# A minibinder against a pomegranate Rx N-terminal domain-containing protein

The target was an Rx N-terminal domain-containing protein from Punica granatum.

Target sequence: MAFVDLAVSTAVDIAKSMIVPVGRQFGYALFYKRNIQALKGELEKLHDARVGFETRCDAAVRNGEIVENEVSKWLDDVMTEEENANKQLKDWKVVMKRCFHGWIPNPKTRYVIGRKAKKVMLAIQELRGEGNFQVISHPDVPEGAVIDPTTFQISVKNKLTFYGSISPR

Starting binder: DPDAEAWDAFQAEWSRLASQLADRVDVLERAHREGDRDGTLIALRQVISLIRQLAANNAQFMRNAQ

The two are predicted to dock like this:
Amino acid sequence: MAFVDLAVSTAVDIAKSMIVPVGRQFGYALFYKRNIQALKGELEKLHDARVGFETRCDAAVRNGEIVENEVSKWLDDVMTEEENANKQLKDWKVVMKRCFHGWIPNPKTRYVIGRKAKKVMLAIQELRGEGNFQVISHPDVPEGAVIDPTTFQISVKNKLTFYGSISPR
Amino acid sequence: DPDAEAWDAFQAEWSRLASQLADRVDVLERAHREGDRDGTLIALRQVISLIRQLAANNAQFMRNAQ
């Protein structure tokens, strides 16, 4: 009797708490916030990587070197993805302003944007992982131009300094 | 939009289970108030089963969201 009364009361309380959607609203706001912050963090790292590689490429070109095609393509892909991510962040900010009437005014919108932000963040992470180039450039010196032993030693030292690359990241 | 479709599918299943749970809670409370012991135990098992199903649906959706 007392155990059945307690079991009924407990089950009813649990059931009534589960059919109230308040906890889900908090979960989706946190999900949205974390994914937007993760995207912004990854986007900043991608931007820093692009600037770093552009600086190295500019220095190489000033030294008469040719940037590898795979590096140039990666820089273009990164720039495109930065523009895409920034545009989506701006668009999502507008959408959230229209939906905002409190701290969880539209849980569907928060979930959908949070999912999209995670997908963009993962695409950025993949692009950053592809940016581990061992060699970014090569000298613009015709092969076989060096026959003079003195000129050859100087030219080889310069080429070895260039080709003595640091390990890829 | 697959993410909007996933949300709609989750909300439809949640709403179905929540409606069934609310109905079984009403039956449980009535049976218990009326002293119907067999009806109380049957409805109690049904309520517990629906609690478990609702919790499983929520957990599956949260795993897929991560």
């Amino acid at each position: 009797m007392a155990f059945v009364d307690l079991a009924v009361s407990t089950a009813v309380d649990i059931a009534k708490s589960m059919i109230v959607p308040v906890g889900r609203q908090f979960g989706y706001a946190l999900f949205y916030k974390r994914n937007i912050q993760a995207l912004k963090g990854e986007l900043e790292k991608l931007h820093d990587a692009r600037v770093g590689f552009e600086t190295r490429c500019d220095a190489a070109v000033r030294n008469g070197e040719i940037v590898e095609n795979e590096v140039s393509k990666w820089l273009d892909d990164v720039m495109t993805e930065e523009e895409n991510a920034n545009k989506q962040l701006k668009d999502w900010k507008v959408v959230m302003k229209r939906c905002f009437h409190g701290w969880i005014p539209n849980p569907k919108t928060r979930y959908v944007i949070g999912r999209k932000a995670k997908k963009v963040m993962l695409a950025i992470q993949e692009l950053r992982g592809e940016g581990n180039f061992q060699v970014i450039s090569h000298p613009d010196v015709p092969e076989g131009a060096v026959i003079d032993p003195t000129t050859f030693q100087i030219s080889v030292k310069n080429k070895l300094t260039f080709y003595g690359s640091i390990s890829p990241r | 939009d697959p993410d909007a479709e996933a949300w709609d599918a989750f909300q439809a299943e949640w709403s179905r289970l929540a409606s069934q749970l609310a109905d079984r809670v009403d039956v449980l409370e009535r049976a218990h108030r009326e002293g119907d012991r067999d009806g109380t135990l049957i409805a109690l098992r049904q309520v517990i089963s629906l609690i478990r199903q609702l919790a499983a649906n929520n957990a599956q959706f949260m795993r897929n969201a991560q």

All structures and binding outcomes here came from computation, and none was measured.

## The charged end and the aromatic patch

We began with D3M+L54F on the binder, and predicted affinity decreased relative to the parent sequence. Asp3 had formed salt bridges with the target's Arg115, Lys116 and Lys119. Uncharged methionine could not, and it lay against target Lys33 in a shifted binder. Phe54 kept leucine's contact with target Met18.

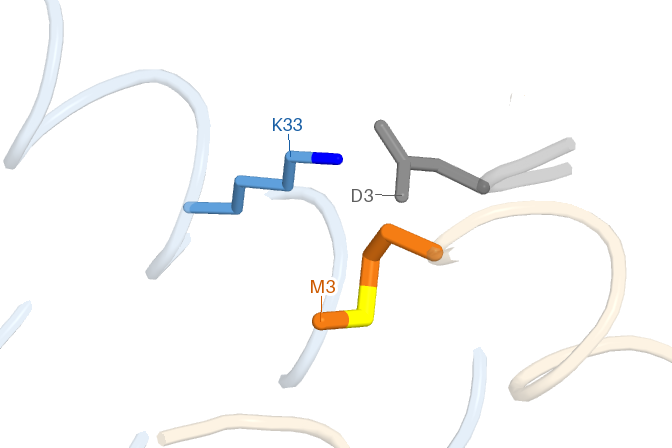
D3M near Lys33, with the old binder overlaid on the new pose; old side chains are gray, new ones orange and target residues blue. Dashes in these pictures mark polar contacts in a single prediction; the description keeps to bonds found in a majority of the models.

The binder bearing N58H+A59T outperformed the parent sequence in prediction and took its place. Neither position had touched the target steadily, but His58 now rested against target Phe26, while Thr59 stayed free. Binder Trp14 also gained a hydrogen bond to the target's Val20 backbone. Ring against ring is a plausible benefit, though neither mutation was tested alone.

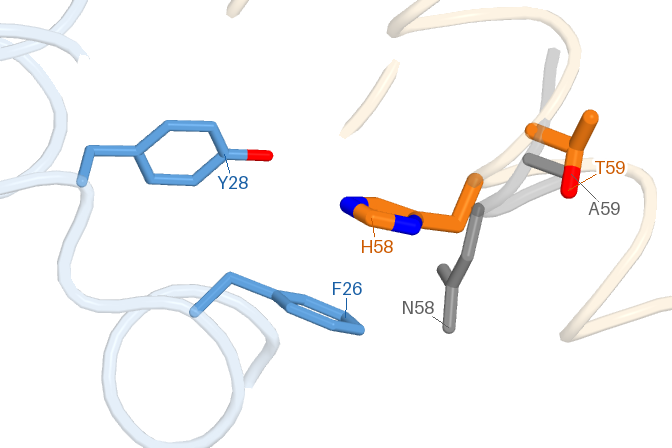
N58H+A59T with target Phe26 and Tyr28.

Against the target, the Q11M+W14L+L54W+A65I variant was predicted to perform far worse than the parent sequence. Met11 reached target Gln25 and Phe26, and Trp54 added Val22, but Leu14 lost most of tryptophan's contacts. Ile65 gave up alanine's hold on target Tyr111 and Arg115, and the binder moved.

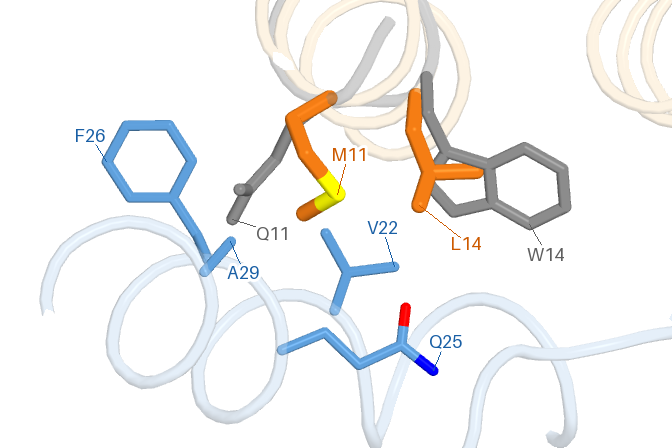
W14L and Q11M with target Val22, Gln25, Phe26 and Ala29, the old binder overlaid.

Computed ranking of W7F+Q11M+A18V+H58Q placed it below the parent sequence. The smaller ring of Phe7 kept target Pro107, Lys108 and Tyr111 but no longer reached Val22 or Tyr28, a possible cost. Met11 met target Val22, while Val18 and Gln58 retained their predecessors' partners.

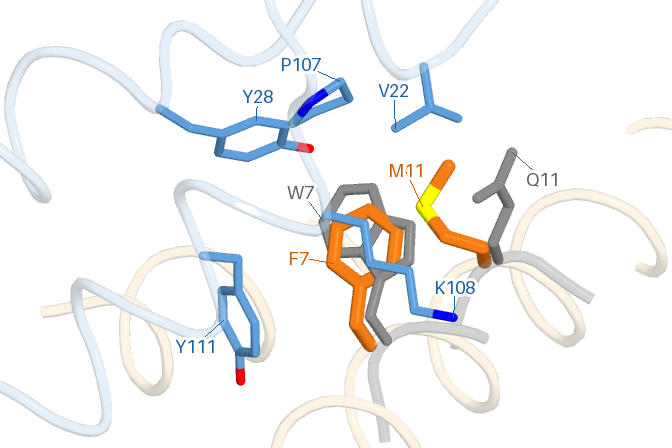
W7F and Q11M with target Val22, Tyr28, Pro107, Lys108 and Tyr111.

Next came L28R+A65F, whose predicted binding was much weaker than that of the parent sequence. Arg28 traded leucine's nonpolar contact with target Val8 for a salt bridge to Asp5. Phe65 reached target Phe26 and Phe31 but lost the backbone hydrogen bond to Arg115. The binder shifted, and the new contacts apparently did not compensate.

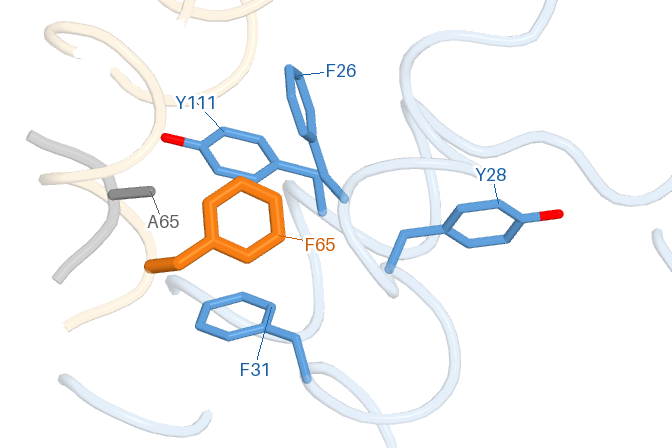
A65F with target Phe26, Tyr28, Phe31 and Tyr111, the old binder overlaid.

## Around the target's Met18 and its helix

With A4R+L54F on the binder, predicted affinity fell sharply relative to the parent sequence, and no reliable placement emerged. Ala4 had grazed target Lys108 and Val112, and Leu54 had rested on Met18. Arginine might be repelled by that lysine, or phenylalanine might crowd the methionine.

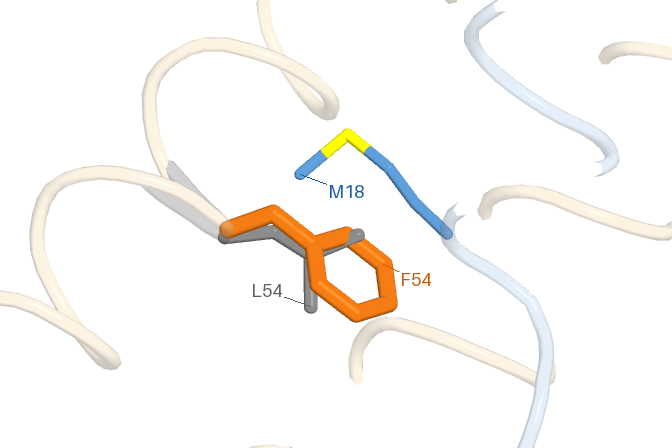
L54F beside target Met18, the variant overlaid on the earlier pose.

The binder bearing Q11M+H58P was predicted to underperform the parent sequence. Met11 found target Gln25, Phe26 and Ala29, but Pro58 lost histidine's contact with Phe26, and the displaced binder gave up salt bridges to Arg115 and Lys116. Proline lacks a backbone NH and may have disturbed the binder's second helix.

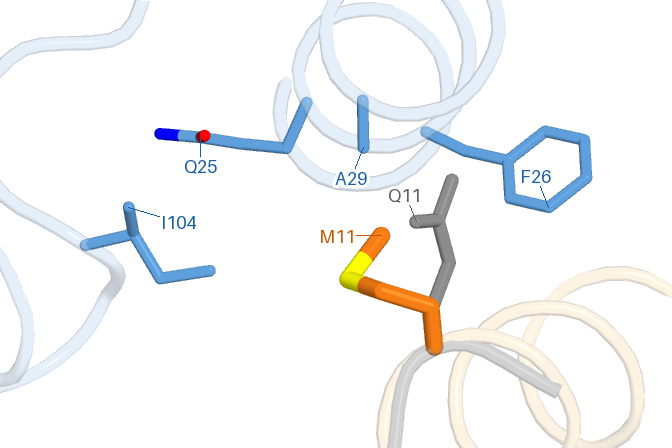
Q11M with target Gln25, Phe26, Ala29 and Ile104, the old binder overlaid.

In the model, the A18L+L44M variant performed far worse than the parent sequence. Leu18 still met target Ile19, and Met44 extended from target Ala7 to Val8 and Ala11. However, binder Leu21 lost Ile19, and Trp14 lost Met18 and Val20. The larger side chains perhaps unsettled their neighbours.

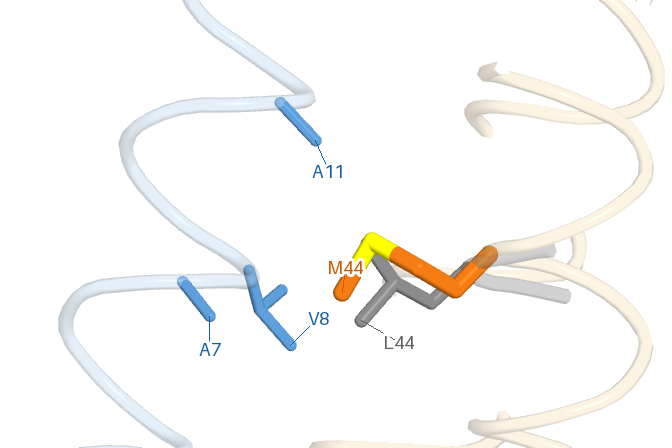
L44M with target Ala7, Val8 and Ala11.

Prediction put W14Y+V25W+I51W+L54W far below the parent sequence, with no trustworthy arrangement of the complex. Binder Trp14 had lain against target Met18, Val22 and Phe26, Val25 against Val12, Ile51 against Ile14, Ala15 and Met18, and Leu54 against Met18. So many new tryptophans probably overfilled this closely fitted surface.

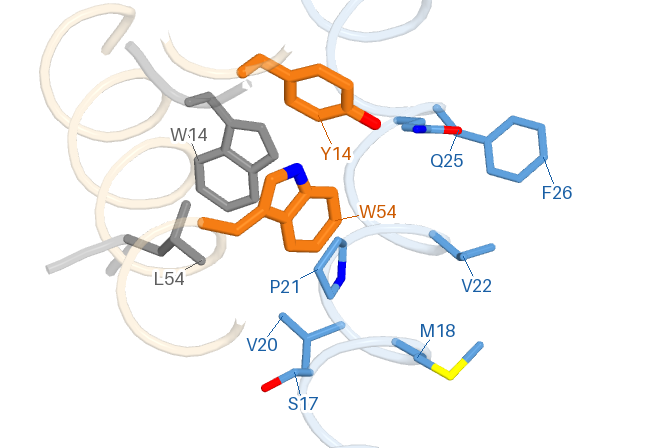
W14Y and L54W with target residues including Met18, Val20, Val22 and Phe26.

## Both ends and the middle of the interface

For D3Q+A22F+H32K+A65W, modelled binding was far weaker than that of the parent sequence, and the binder's position was uncertain. The mutations removed Asp3's negative charge and the histidine that hydrogen-bonded to target Asp5. They also put large rings where alanines had met target Ile19 and Tyr111. Any of these could have contributed.

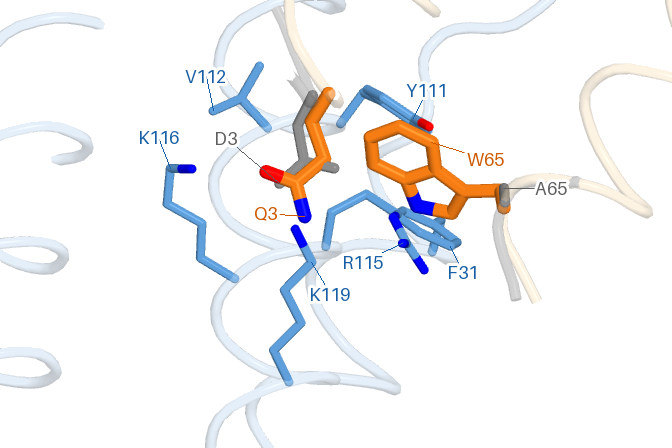
D3Q and A65W with target Phe31, Tyr111, Arg115, Lys116 and Lys119, the variant overlaid on the earlier pose.

With F10N+L21D on the binder, predicted affinity roughly matched the parent sequence, which was kept. Asn10 lost phenylalanine's contact with target Val22, and Asp21 only brushed Leu21's partners, target Ala15 and Ile19. Losing nonpolar contact usually costs something; new contacts elsewhere, including binder His58 with target Tyr28, may have offset it.

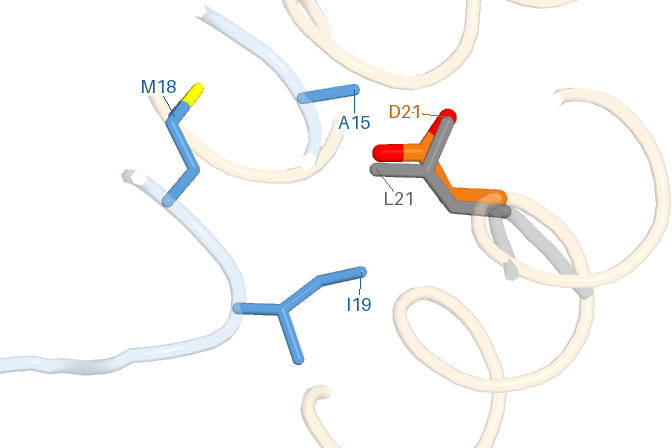
L21D with target Ala15, Met18 and Ile19.

The binder bearing H58Y+M62A was predicted to underperform the parent sequence by a wide margin. Tyr58 still met target Phe26, so a ring there was not sufficient. Short Ala62 lost methionine's contacts with target Tyr28 and Phe31, and the binder moved, breaking salt bridges to Arg115 and Lys116.

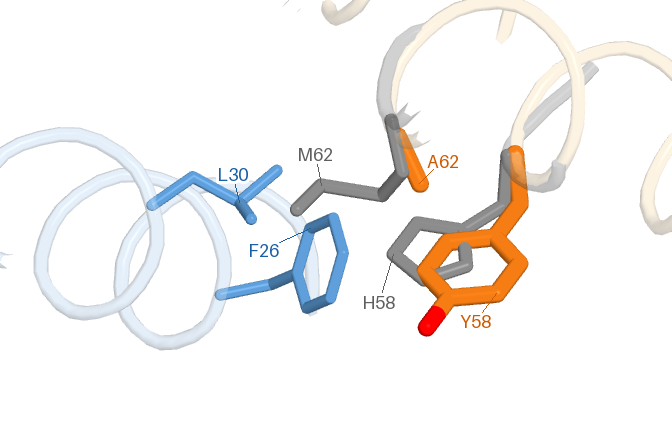
H58Y+M62A with target Phe26 and Leu30, the old binder overlaid.

Against the target, the W14D+N57L variant was predicted to perform better than the parent sequence, and was carried forward. Asp14 gave up Trp14's contacts with target Met18, Val20, Val22 and Phe26, and neither it nor Leu57 touched the target steadily. The contacts did not explain this result, although leucine does favor helices more than asparagine.

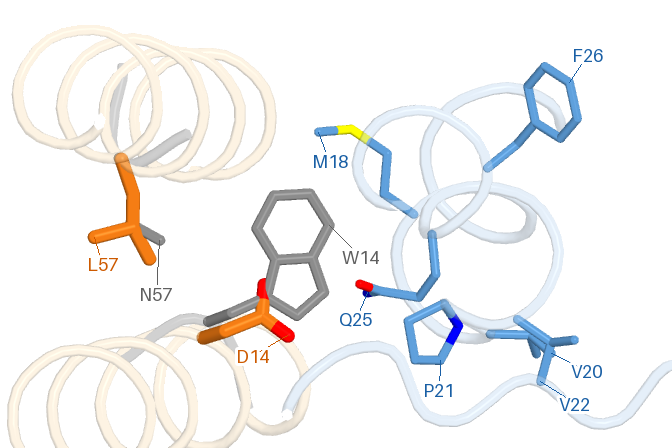
W14D+N57L with target residues including Met18, Val20, Val22 and Phe26.

## The nonpolar face and the binder's exposed surface

Computed ranking of V25A+F61Y placed it far below the parent sequence. Ala25 only skimmed target Val12, which valine had covered. Tyr61 kept phenylalanine's partners, target Tyr28 and Tyr111, while binder Ala65 lost its backbone hydrogen bond to Arg115. Poorer nonpolar packing or an awkward hydroxyl could have been responsible.

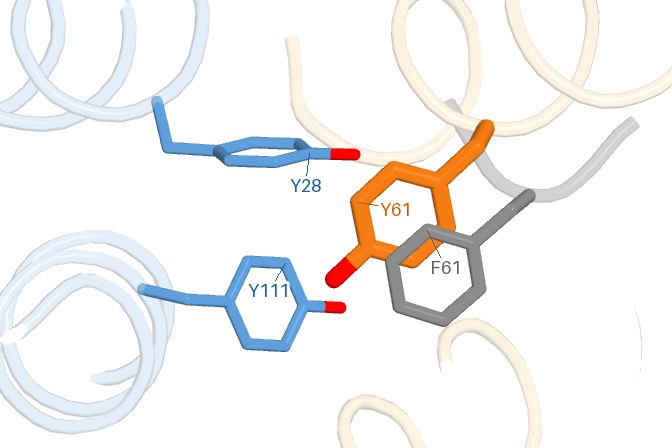
F61Y with target Tyr28 and Tyr111.

For I51F+L54M+N64D+Q66I, predicted binding was much weaker than that of the parent sequence. Phe51 added target Ala11, Met54 added Arg24, and Asp64 and Ile66 made backbone hydrogen bonds to Arg115 and Lys118. Only binder Ala65's contact with target Phe31 disappeared, so the contacts left the size of the drop unexplained.

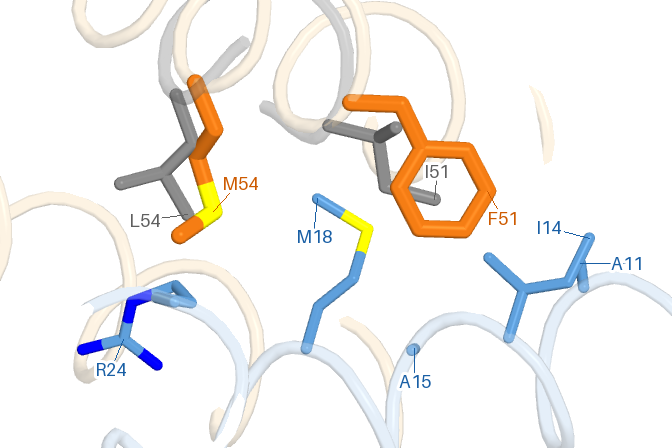
I51F and L54M with target Ala11, Ile14, Ala15, Met18 and Arg24.

With P2E+A9R+S19A+D23A on the binder, predicted affinity increased relative to the parent sequence, and the mutations were kept. None of these positions had held the target, and only Glu2 now brushed it, at Lys119, while binder Asp3 lost its bridge to Lys116. All the new residues suit helices, so a steadier first helix is one possible reason.

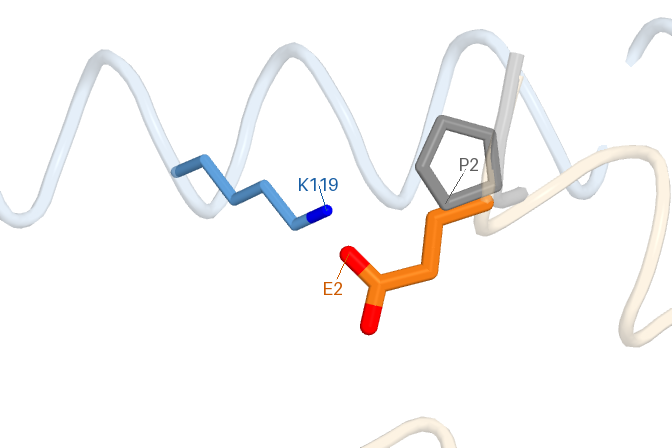
P2E near target Lys119.

## What the target wants from a binder

The best design carried P2E+A9R+W14D+S19A+D23A+N57L+N58H+A59T and was predicted to bind far better than the start, with a confidently modelled interface.

Final binder: DEDAEAWDRFQAEDSRLAAQLAARVDVLERAHREGDRDGTLIALRQVISLIRQLAALHTQFMRNAQ

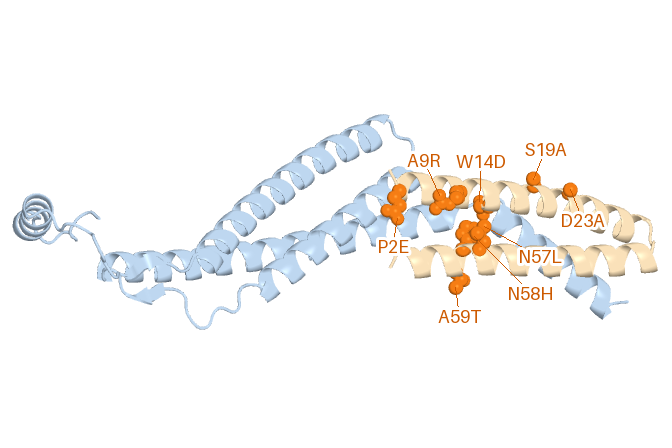
The final complex, target pale blue and binder pale orange, with side chains that differ from the start as orange spheres.

The predictions favored acidic binder residues opposite the target's positive charges: Asp1 and Asp3 by Arg115, Lys116 and Lys119, Asp8 by Lys108, and Glu29 by Lys16. In the final model, binder Asp14 also bridged to target Arg24, to which His58 hydrogen-bonded.

They favored binder Trp7, Phe61 and Met62 against the patch around target Tyr28 and Tyr111, with small Ala65 alongside. Along the target's helix from Ala7 to Ile19, they favored moderate aliphatic side chains at binder positions 25, 28, 44, 51 and 54, with His32 meeting target Asp5. Binder Leu21 appeared more replaceable.

Designs that enlarged binder positions 18, 51, 54 or 65, neutralized Asp3 or replaced His58 all fared worse in prediction. Because mutations always came in groups, these are patterns rather than verdicts on single residues. Extra contacts alone were a poor guide, and helix-friendly residues away from the interface accompanied predicted gains.